# Substitutions in a minibinder against bacterial thioredoxin

The target is bacterial thioredoxin.

Target sequence: MSTQTITQDNIAQAINADGIVLLDFWASWCMPCRMFGPVFEKSSEAHPEILHGKVNTDEQQELGAVFQIRSIPTLVAFRDGIMVYSQPGALRGADLNSLIEQIQALDMDAIRAEIAQRDQPAAQ

Starting binder sequence: SKHLSKEEKEQIYKLYLEKEMIVTLLKIFKGKREGSATGEELRKLYKKYNALKAEDYEKFVKNQ

Modelled complex:
Amino acid sequence: MSTQTITQDNIAQAINADGIVLLDFWASWCMPCRMFGPVFEKSSEAHPEILHGKVNTDEQQELGAVFQIRSIPTLVAFRDGIMVYSQPGALRGADLNSLIEQIQALDMDAIRAEIAQRDQPAAQ
Amino acid sequence: SKHLSKEEKEQIYKLYLEKEMIVTLLKIFKGKREGSATGEELRKLYKKYNALKAEDYEKFVKNQ
């Protein structure tokens, strides 16, 4: 199985990891979540270098609160420790693959420069 | 190359603040479990980045 269960014990490592990390916030009672699960699993097989994490919001209520999850499924993506996507909704396989391609094509130097410019100390 | 649109720049910054808030909240939860906690760090982050209303923060901390 190529997907990984994410809990309070491993979330910090996941969201700060190098490379691309996808987090699927789900629950067993959520039918769209259960329909998205196979799409997410197939993606994990096609992209073994990308961490595909599943967050069960019933078992990880604090993570749901911390990420301010207001509806499920919600997909969150990080690249090199930077959050680059956070949207509710179940993506189709083609749309998920398109999103991954977009994340892979991001100019991370430009993104880091934008963050650094805005995060300067006020005393400057 | 460096031509992020205005909309892209705003989205980048919004997501940056959201992750900073997430990291801060994770530290607070760990600190509460280990007997140290800092609500003041979250209030400072909220004021600086407008990422979380003070009311939501206090409710969240009190219910943990």
């Amino acid at each position: 199985m190529s997907t990984q269960t994410i809990t309070q014990d491993n979330i910090a490592q996941a969201i700060n990891a190098d490379g691309i990390v996808l987090l699927d916030f789900w629950a067993s009672w959520c039918m769209p979540c259960r329909m998205f699960g196979p799409v997410f699993e197939k993606s994990s097989e096609a992209h073994p270098e990308i961490l595909h994490g599943k967050v069960n919001t019933d078992e990880q209520q604090e993570l749901g609160a911390v990420f301010q999850i207001r509806s499920i499924p919600t997909l969150v993506a990080f690249r090199d420790g930077i959050m680059v996507y956070s949207q509710p909704g179940a993506l189709r396989g083609a749309d998920l693959n398109s999103l991954i391609e977009q994340i892979q094509a991001l100019d991370m130097d430009a993104i880091r420069a934008e963050i650094a410019q805005r995060d300067q100390p006020a005393a400057q | 190359s460096k031509h992020l649109s205005k909309e892209e720049k705003e989205q980048i910054y919004k997501l940056y603040l959201e992750k900073e808030m997430i990291v801060t909240l994770l530290k607070i939860f760990k600190g509460k479990r280990e007997g140290s906690a800092t609500g003041e760090e979250l209030r400072k982050l909220y004021k600086k980045y407008n990422a979380l209303k003070a009311e939501d923060y206090e409710k969240f901390v009190k219910n943990q």

All structures and effects on binding described here are inferred by computation, and none is measured.

## Design 1: K9Y and L15S

The starting binder is our first reference, the best design so far. On its first helix, K9 lies against target E114, and L15 against target M83 and V84. When K9Y and L15S are introduced, the complex is predicted to be far weaker. The binder cannot be placed reliably, so its new contacts are unknown. Serine is probably too small and polar to cover this hydrophobic stretch of target strand, though K9Y may also contribute.

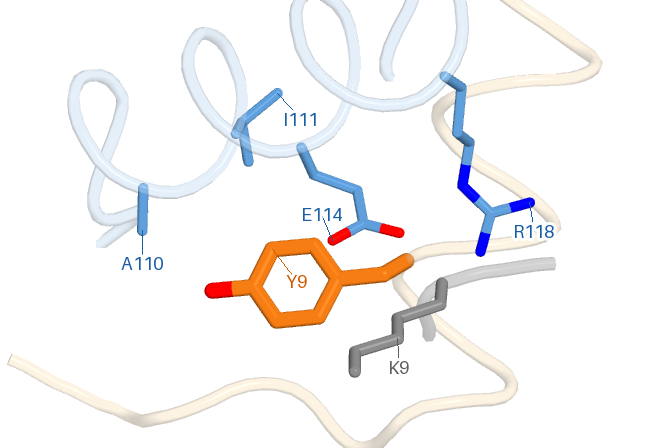
K9Y beside target E114 and R118, with the old side chain in gray, the new one in orange and target residues in blue. In every panel, a dashed line is a polar contact in that particular model; the text goes by what most predictions agree on, which may be fewer bonds.

## Design 2: I22R and K48M

Binder I22 rests on target V66 and F67, while K48, on the second helix, grazes target D119. If the binder is given I22R and K48M, it is expected to bind worse. R22 still meets both hydrophobic residues and hydrogen-bonds to their backbone, but M48 has no lasting contact, and binder E18 and K19 lose their packing against target M83 and G81, respectively. The new hydrogen bonds may not repay the cost of bringing a charge onto a nonpolar surface.

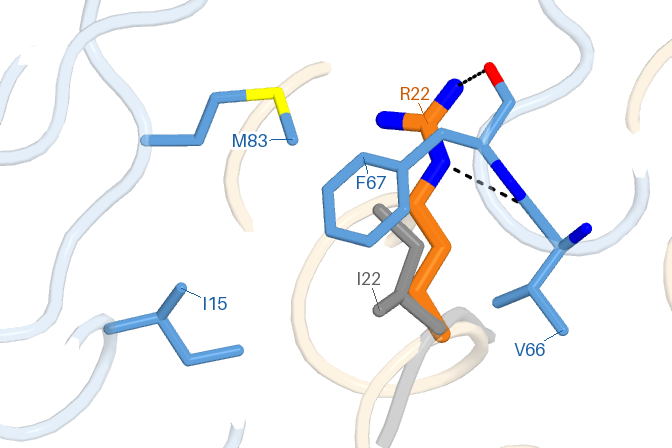
I22R with target I15, V66, F67 and M83.

## Design 3: E10S and L15I

Binder E10 forms a salt bridge with target R118, and L15 covers target M83 and V84. Versus the reference, the design with E10S and L15I is predicted to bind far worse. No dependable bound structure emerges. Serine cannot form the salt bridge, and isoleucine, although hydrophobic, branches closer to the backbone than leucine and may fit differently. Either could account for the loss.

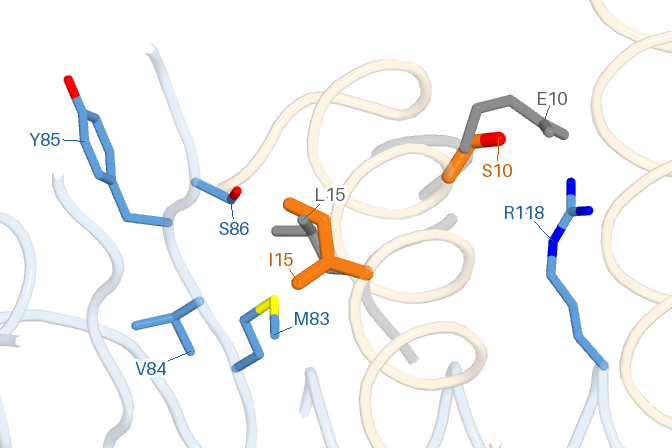
L15I and E10S with target M83, V84 and R118.

## Design 4: K9V and Y16W

Binder K9 touches target E114, while Y16 leans on target I115 and hydrogen-bonds to target D119. The modelled consequence of K9V and Y16W for complex formation is a large loss. The binder's position becomes uncertain. Tryptophan is bulkier than tyrosine and lacks its hydroxyl, and valine favors helices less than lysine does, so both are plausible causes.

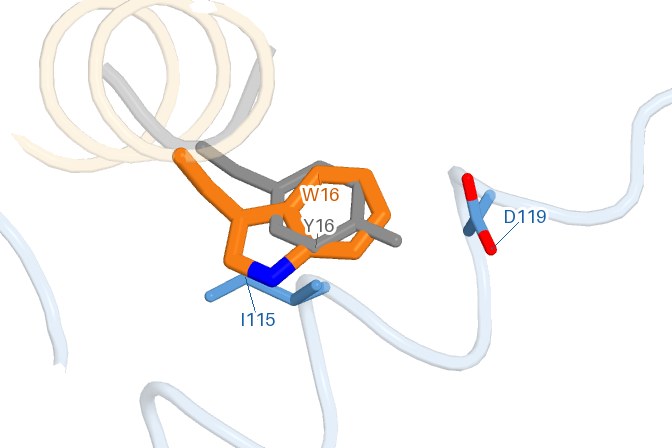
Y16W beside target I115 and D119.

## Design 5: K9P and I22F

Both positions belong to the binder's first helix, K9 against target E114 and I22 against target V66 and F67. In comparison to the reference, the binder carrying K9P and I22F shows a large loss of predicted affinity. Its contacts cannot be assigned with confidence. Proline lacks the backbone NH used in helical hydrogen bonds and may distort the helix, while phenylalanine may crowd the site that isoleucine fills.

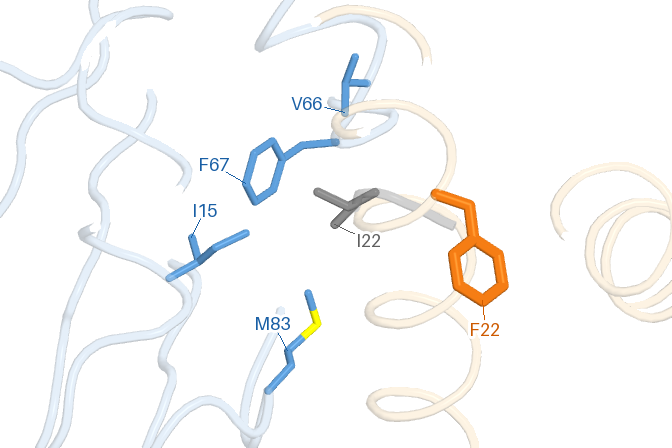
I22F overlaid on the reference pose, with target I15, V66, F67 and M83.

## Design 6: S1N and Q11L

Binder S1 only brushes target D107 and A110, as Q11 does target Q87. In silico, the affinity of the variant with S1N and Q11L is about on par with the reference, which stays in place. N1 still skims target D107, and L11 finds no regular partner. Elsewhere, binder K48 gains a salt bridge to target D119, while R33 loses a hydrogen bond to target Q8. Both substituted positions probably lie too near the rim to matter much.

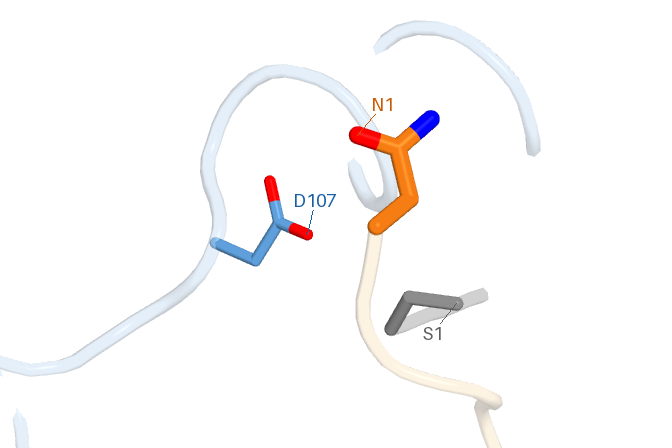
S1N beside target D107.

## Design 7: L4F and V23D

L4, in the binder's opening loop, sits on target A110, and V23 lightly touches target I15. When L4F and V23D are introduced, the modelled complex is tighter. F4 spans target A110, I111 and E114, and binder I12 now reaches E114 too. D23 remains marginal, near target I15 and N16, and binder K19 no longer packs against target G81. The ring's wider coverage of the target helix is a likely reason, although neither substitution is tested alone. Both carry forward into the new reference.

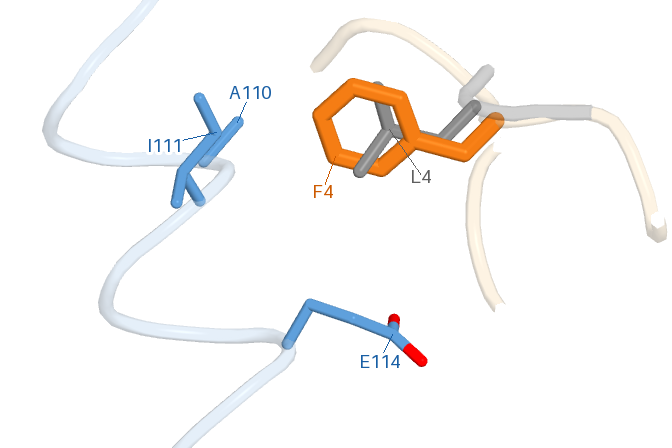
L4F with target A110, I111 and E114.

## Design 8: Y13Q and K19Y

Binder Y13 lies against target R118. Binder K19 runs along target I15 and F78 and hydrogen-bonds to target N16 and the G81 backbone. Given Y13Q and K19Y, the binder is expected to bind far worse. It has no well-defined placement. Lysine's flexible chain and amino tip seem suited to this mixed nonpolar and polar site in a way that a rigid ring is not, but removing the ring at position 13 may also cost packing.

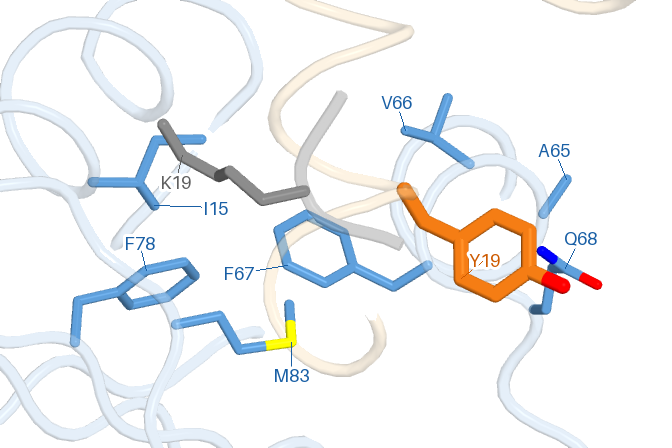
K19Y overlaid on the reference pose, with target residues including I15, F78 and M83.

## Design 9: I12E and Y16E

Binder I12 nestles among target I111, E114 and I115, and Y16 contacts target I115 and D119. Versus the reference, the combination of I12E and Y16E binds far worse in the prediction. There is no trustworthy structure to inspect. The likely problem is that carboxylates replace side chains that cover isoleucines, and also bring negative charge near the target's acidic E114 and D119.

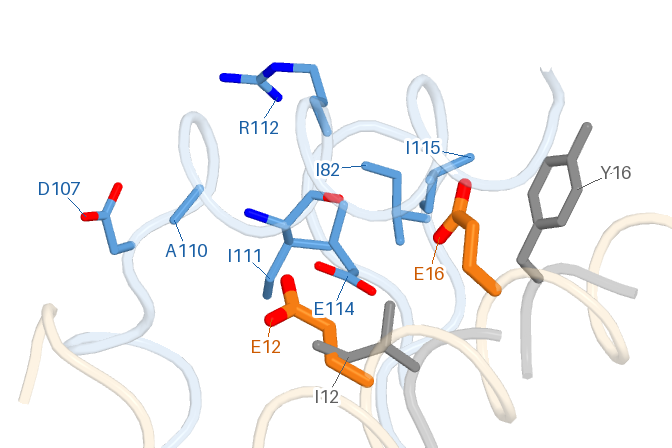
I12E and Y16E overlaid on the reference pose, with target I111, E114 and I115.

## Design 10: K19Y and E55S

Binder K19 engages target I15, N16, F78 and G81, whereas E55, on the second helix, has no persistent contact. For complex formation, K19Y with E55S means a large predicted loss. The bound arrangement is again unresolved. Because its partner this time lies off the interface, K19Y becomes the stronger suspect.

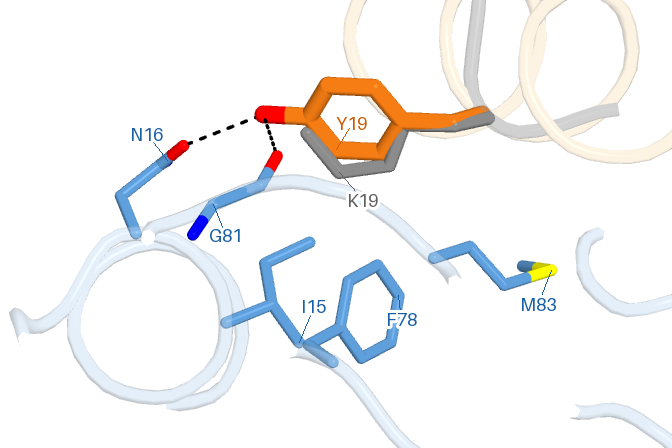
K19Y among target I15, N16, F78, G81 and M83.

## Design 11: L15T and D23I

Binder L15 covers target M83 and V84, and D23 just reaches target I15 and N16. Compared with the reference, the binder carrying L15T and D23I shows a steep fall in computed affinity. It cannot be positioned reliably. Serine, isoleucine and threonine at position 15 have all accompanied large losses, suggesting that leucine's shape matters along with its hydrophobicity, though each comes with a second substitution.

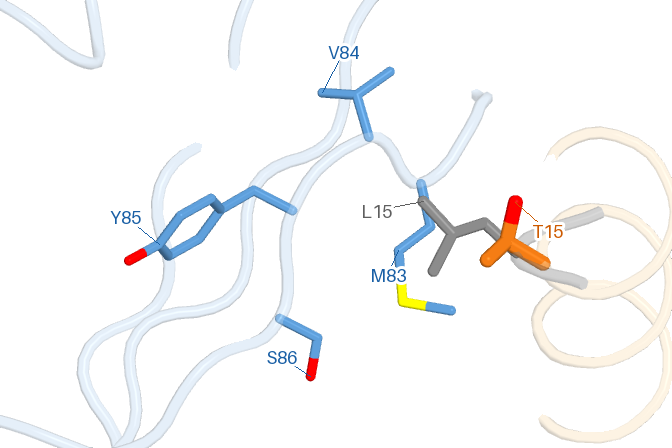
L15T with target M83, V84, Y85 and S86.

## Design 12: H3N and E10D

Binder H3 has no regular target partner, and in the current reference E10 only grazes target R118. In silico, affinity with H3N and E10D improves over the reference. D10 forms a salt bridge with R118, which also gains a backbone hydrogen bond with binder K9. N3 stays free, and binder E18 loses its packing against target M83. The shorter acid may hold the arginine in a better position, although an effect of H3N cannot be excluded. Both substitutions join the reference.

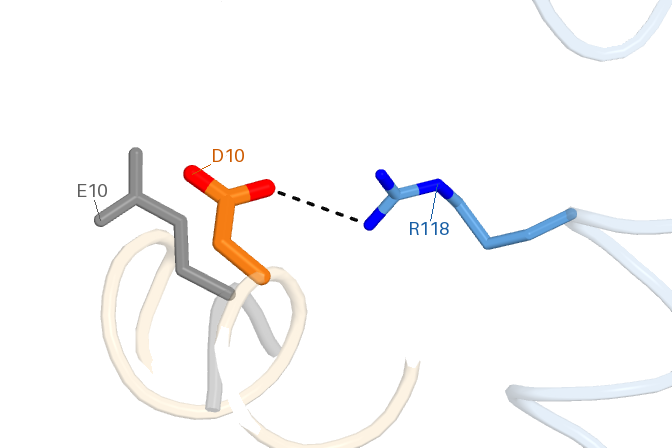
E10D beside target R118.

## Design 13: Y16K and K19Y

Binder Y16 contacts target I115 and D119, and K19 contacts target I15, N16, F78 and G81. When Y16K and K19Y are introduced, the predicted complex is far weaker. The binder shifts on the target. K16 keeps contact with I115 but lacks the hydrogen bond to D119, while Y19 retains N16 and F78 but loses I15 and the G81 backbone. Each replacement appears to do only part of its predecessor's job.

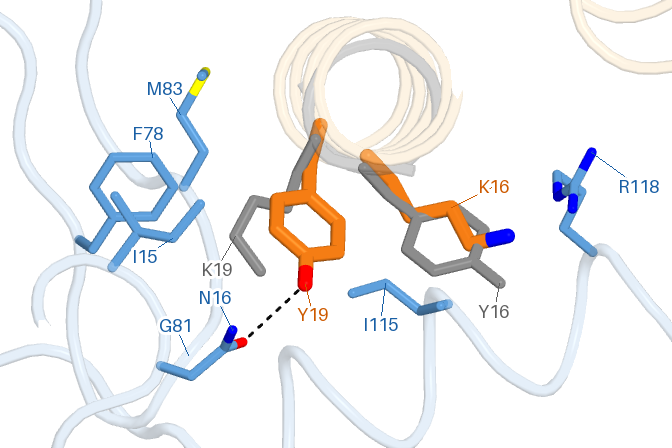
K19Y and Y16K with target I15, N16, F78 and I115.

## Design 14: E7K and D23L

Binder E7 makes no lasting contact, and D23 sits at the fringe of target I15 and N16. If the binder receives E7K and D23L, it is predicted to bind worse. Yet L23 now packs against target I15, binder K19 regains its packing with target G81, and binder K48 forms a salt bridge with target D119. K7 remains unengaged. These contacts do not explain the loss: a design can touch the target more and still fare worse.

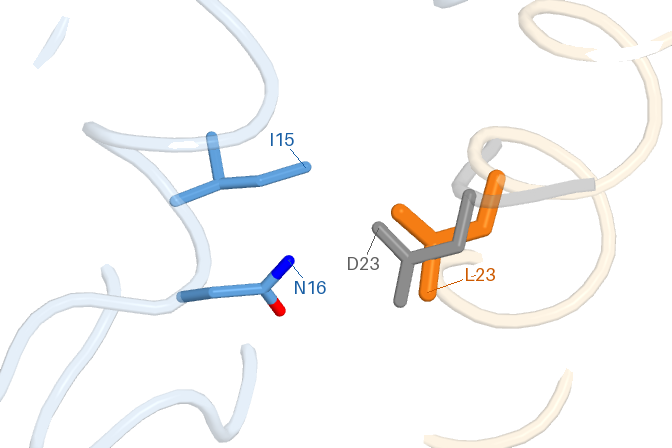
D23L beside target I15 and N16.

## Design 15: K9E and Y13E

Binder K9 touches target E114 and has a backbone hydrogen bond with target R118. Binder Y13 lies against target R118 and D119, hydrogen-bonding to the latter. Versus the reference, the design with K9E and Y13E is computed to bind far worse. No clear binding mode remains. As in design 9, repulsion from the target's E114 and D119 is plausible, compounded by the loss of an aromatic ring.

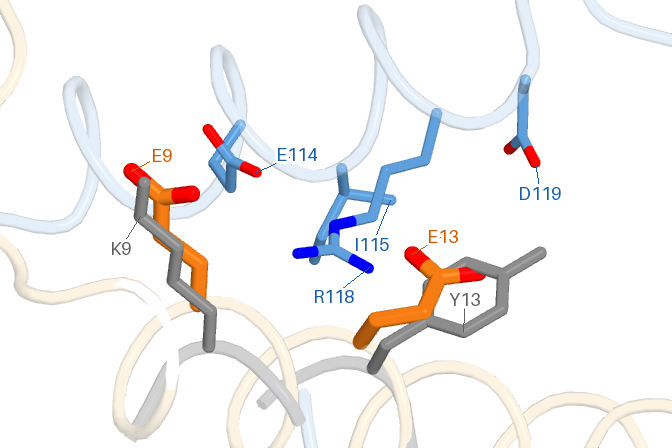
Y13E and K9E with target E114, I115, R118 and D119.

## Design 16: A37L and A51S

Neither A37, in the loop between the binder's helices, nor A51, in its second helix, consistently touches the target. The predicted consequence of A37L and A51S for complex formation is a loss. The new residues also stay off the target, so contacts offer no explanation. An effect on the binder's own fold is possible.

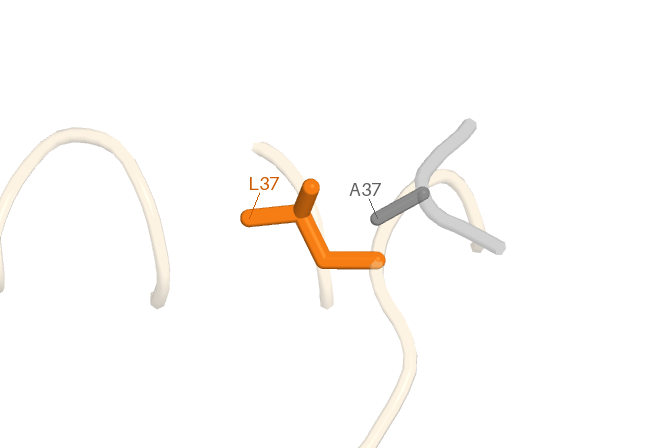
A37L, with the reference binder overlaid on the new pose and no target residue near enough to draw.

## Design 17: I12F and K32E

Binder I12 contacts target I111, E114 and I115, while K32 has no stable partner on the target. In comparison to the reference, the binder carrying I12F and K32E shows a gain in predicted affinity. F12 lies against target V84 and I111, and binder F4 reaches target L106, although the backbone hydrogen bond between binder K9 and target R118 disappears. E32 stays off the interface. The larger ring may help by bridging hydrophobic residues on the target's strand and helix, but its effect is not isolated. Both substitutions enter the reference.

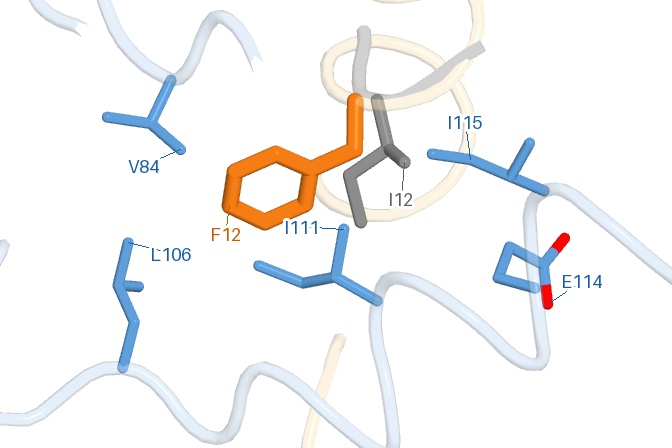
I12F among target V84, L106, I111, E114 and I115.

## Design 18: S5T and E41Q

S5, in the binder's opening loop, and E41, in its second helix, make no sustained target contact. In silico, affinity with S5T and E41Q declines sharply relative to the reference. Neither new residue engages the target. Binder R33 loses its salt bridge with target E62, but the contacts do not show why, or readily account for so large a decline.

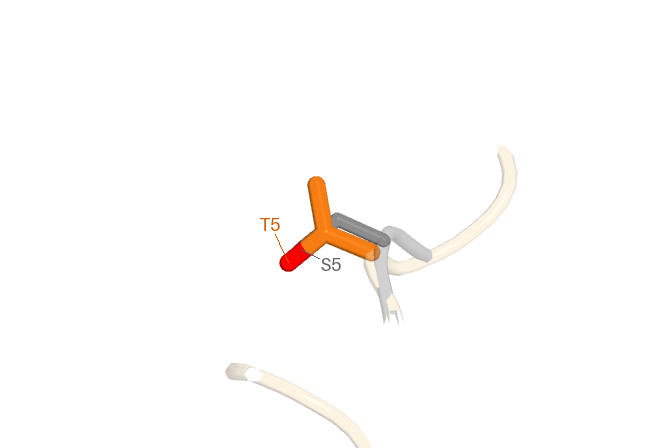
S5T, with no target residue near enough to draw.

## Design 19: K9R and Y16R

Binder K9 rests against target E114, and Y16 covers target I115 while hydrogen-bonding to target D119. When K9R and Y16R are introduced, the computed complex is weaker. R9 and R16 still pack against E114 and I115, and form salt bridges with E114 and D119, respectively. Binder F4 trades target L106 for E114, however, and binder F12 loses target V84. The new ion pairs may be worth less than the tyrosine and the hydrophobic packing given up.

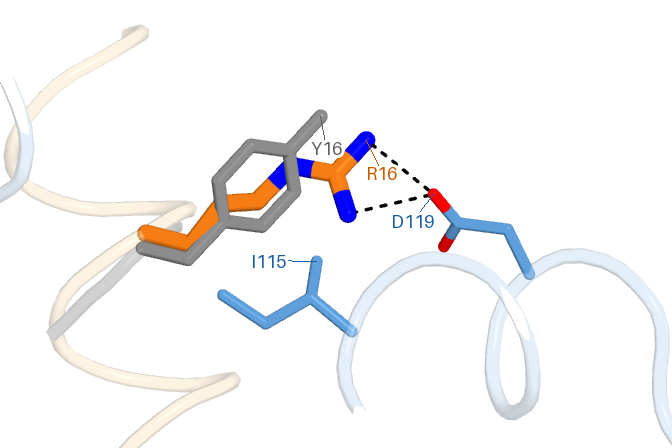
Y16R beside target I115 and D119.

## The final design

The best overall is design 17, which carries H3N, L4F, E10D, I12F, V23D and K32E. It is predicted to bind far better than the starting binder, and its interface is modelled with confidence.

Final binder sequence: SKNFSKEEKDQFYKLYLEKEMIDTLLKIFKGEREGSATGEELRKLYKKYNALKAEDYEKFVKNQ

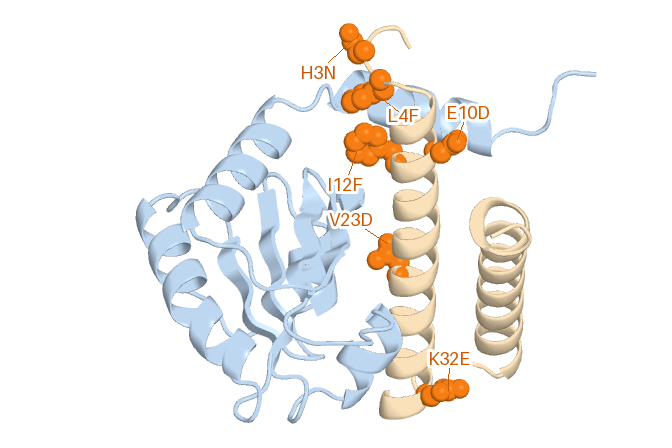
The final complex, with the target in pale blue, the binder in pale orange and side chains that differ from the start as orange spheres.

## What this target wants from a binder

The predictions favor an interface carried by the binder's first helix and the loop before it. At one end, they favor phenylalanines at positions 4 and 12, which together cover target V84, L106, A110 and I111, and aspartate at 10, paired with target R118. Each arrives with a second substitution, so its individual benefit is an inference.

Along the helix, the predictions favor keeping binder K9 against target E114, Y13 against target R118, and L15 on target M83 and V84. Two positions appear to need both packing and hydrogen bonding: tyrosine at 16 for target I115 and D119, and lysine at 19 for target I15, N16, F78 and G81. Farther along, the binder's hydrophobic I22, L25, L26 and F29 gather around target V66, and its R33 pairs with target E62, although of these only position 22 is varied.

The predictions disfavor designs with glutamate at binder positions 9, 12, 13 or 16, which face the target helix bearing E114 and D119. They also disfavor those with proline at 9, a small or beta-branched residue at 15, any tested replacement of Y16, tyrosine at 19, or arginine or phenylalanine at 22. Extra salt bridges do not guarantee a predicted gain, and substitutions away from the interface can still bring a predicted loss.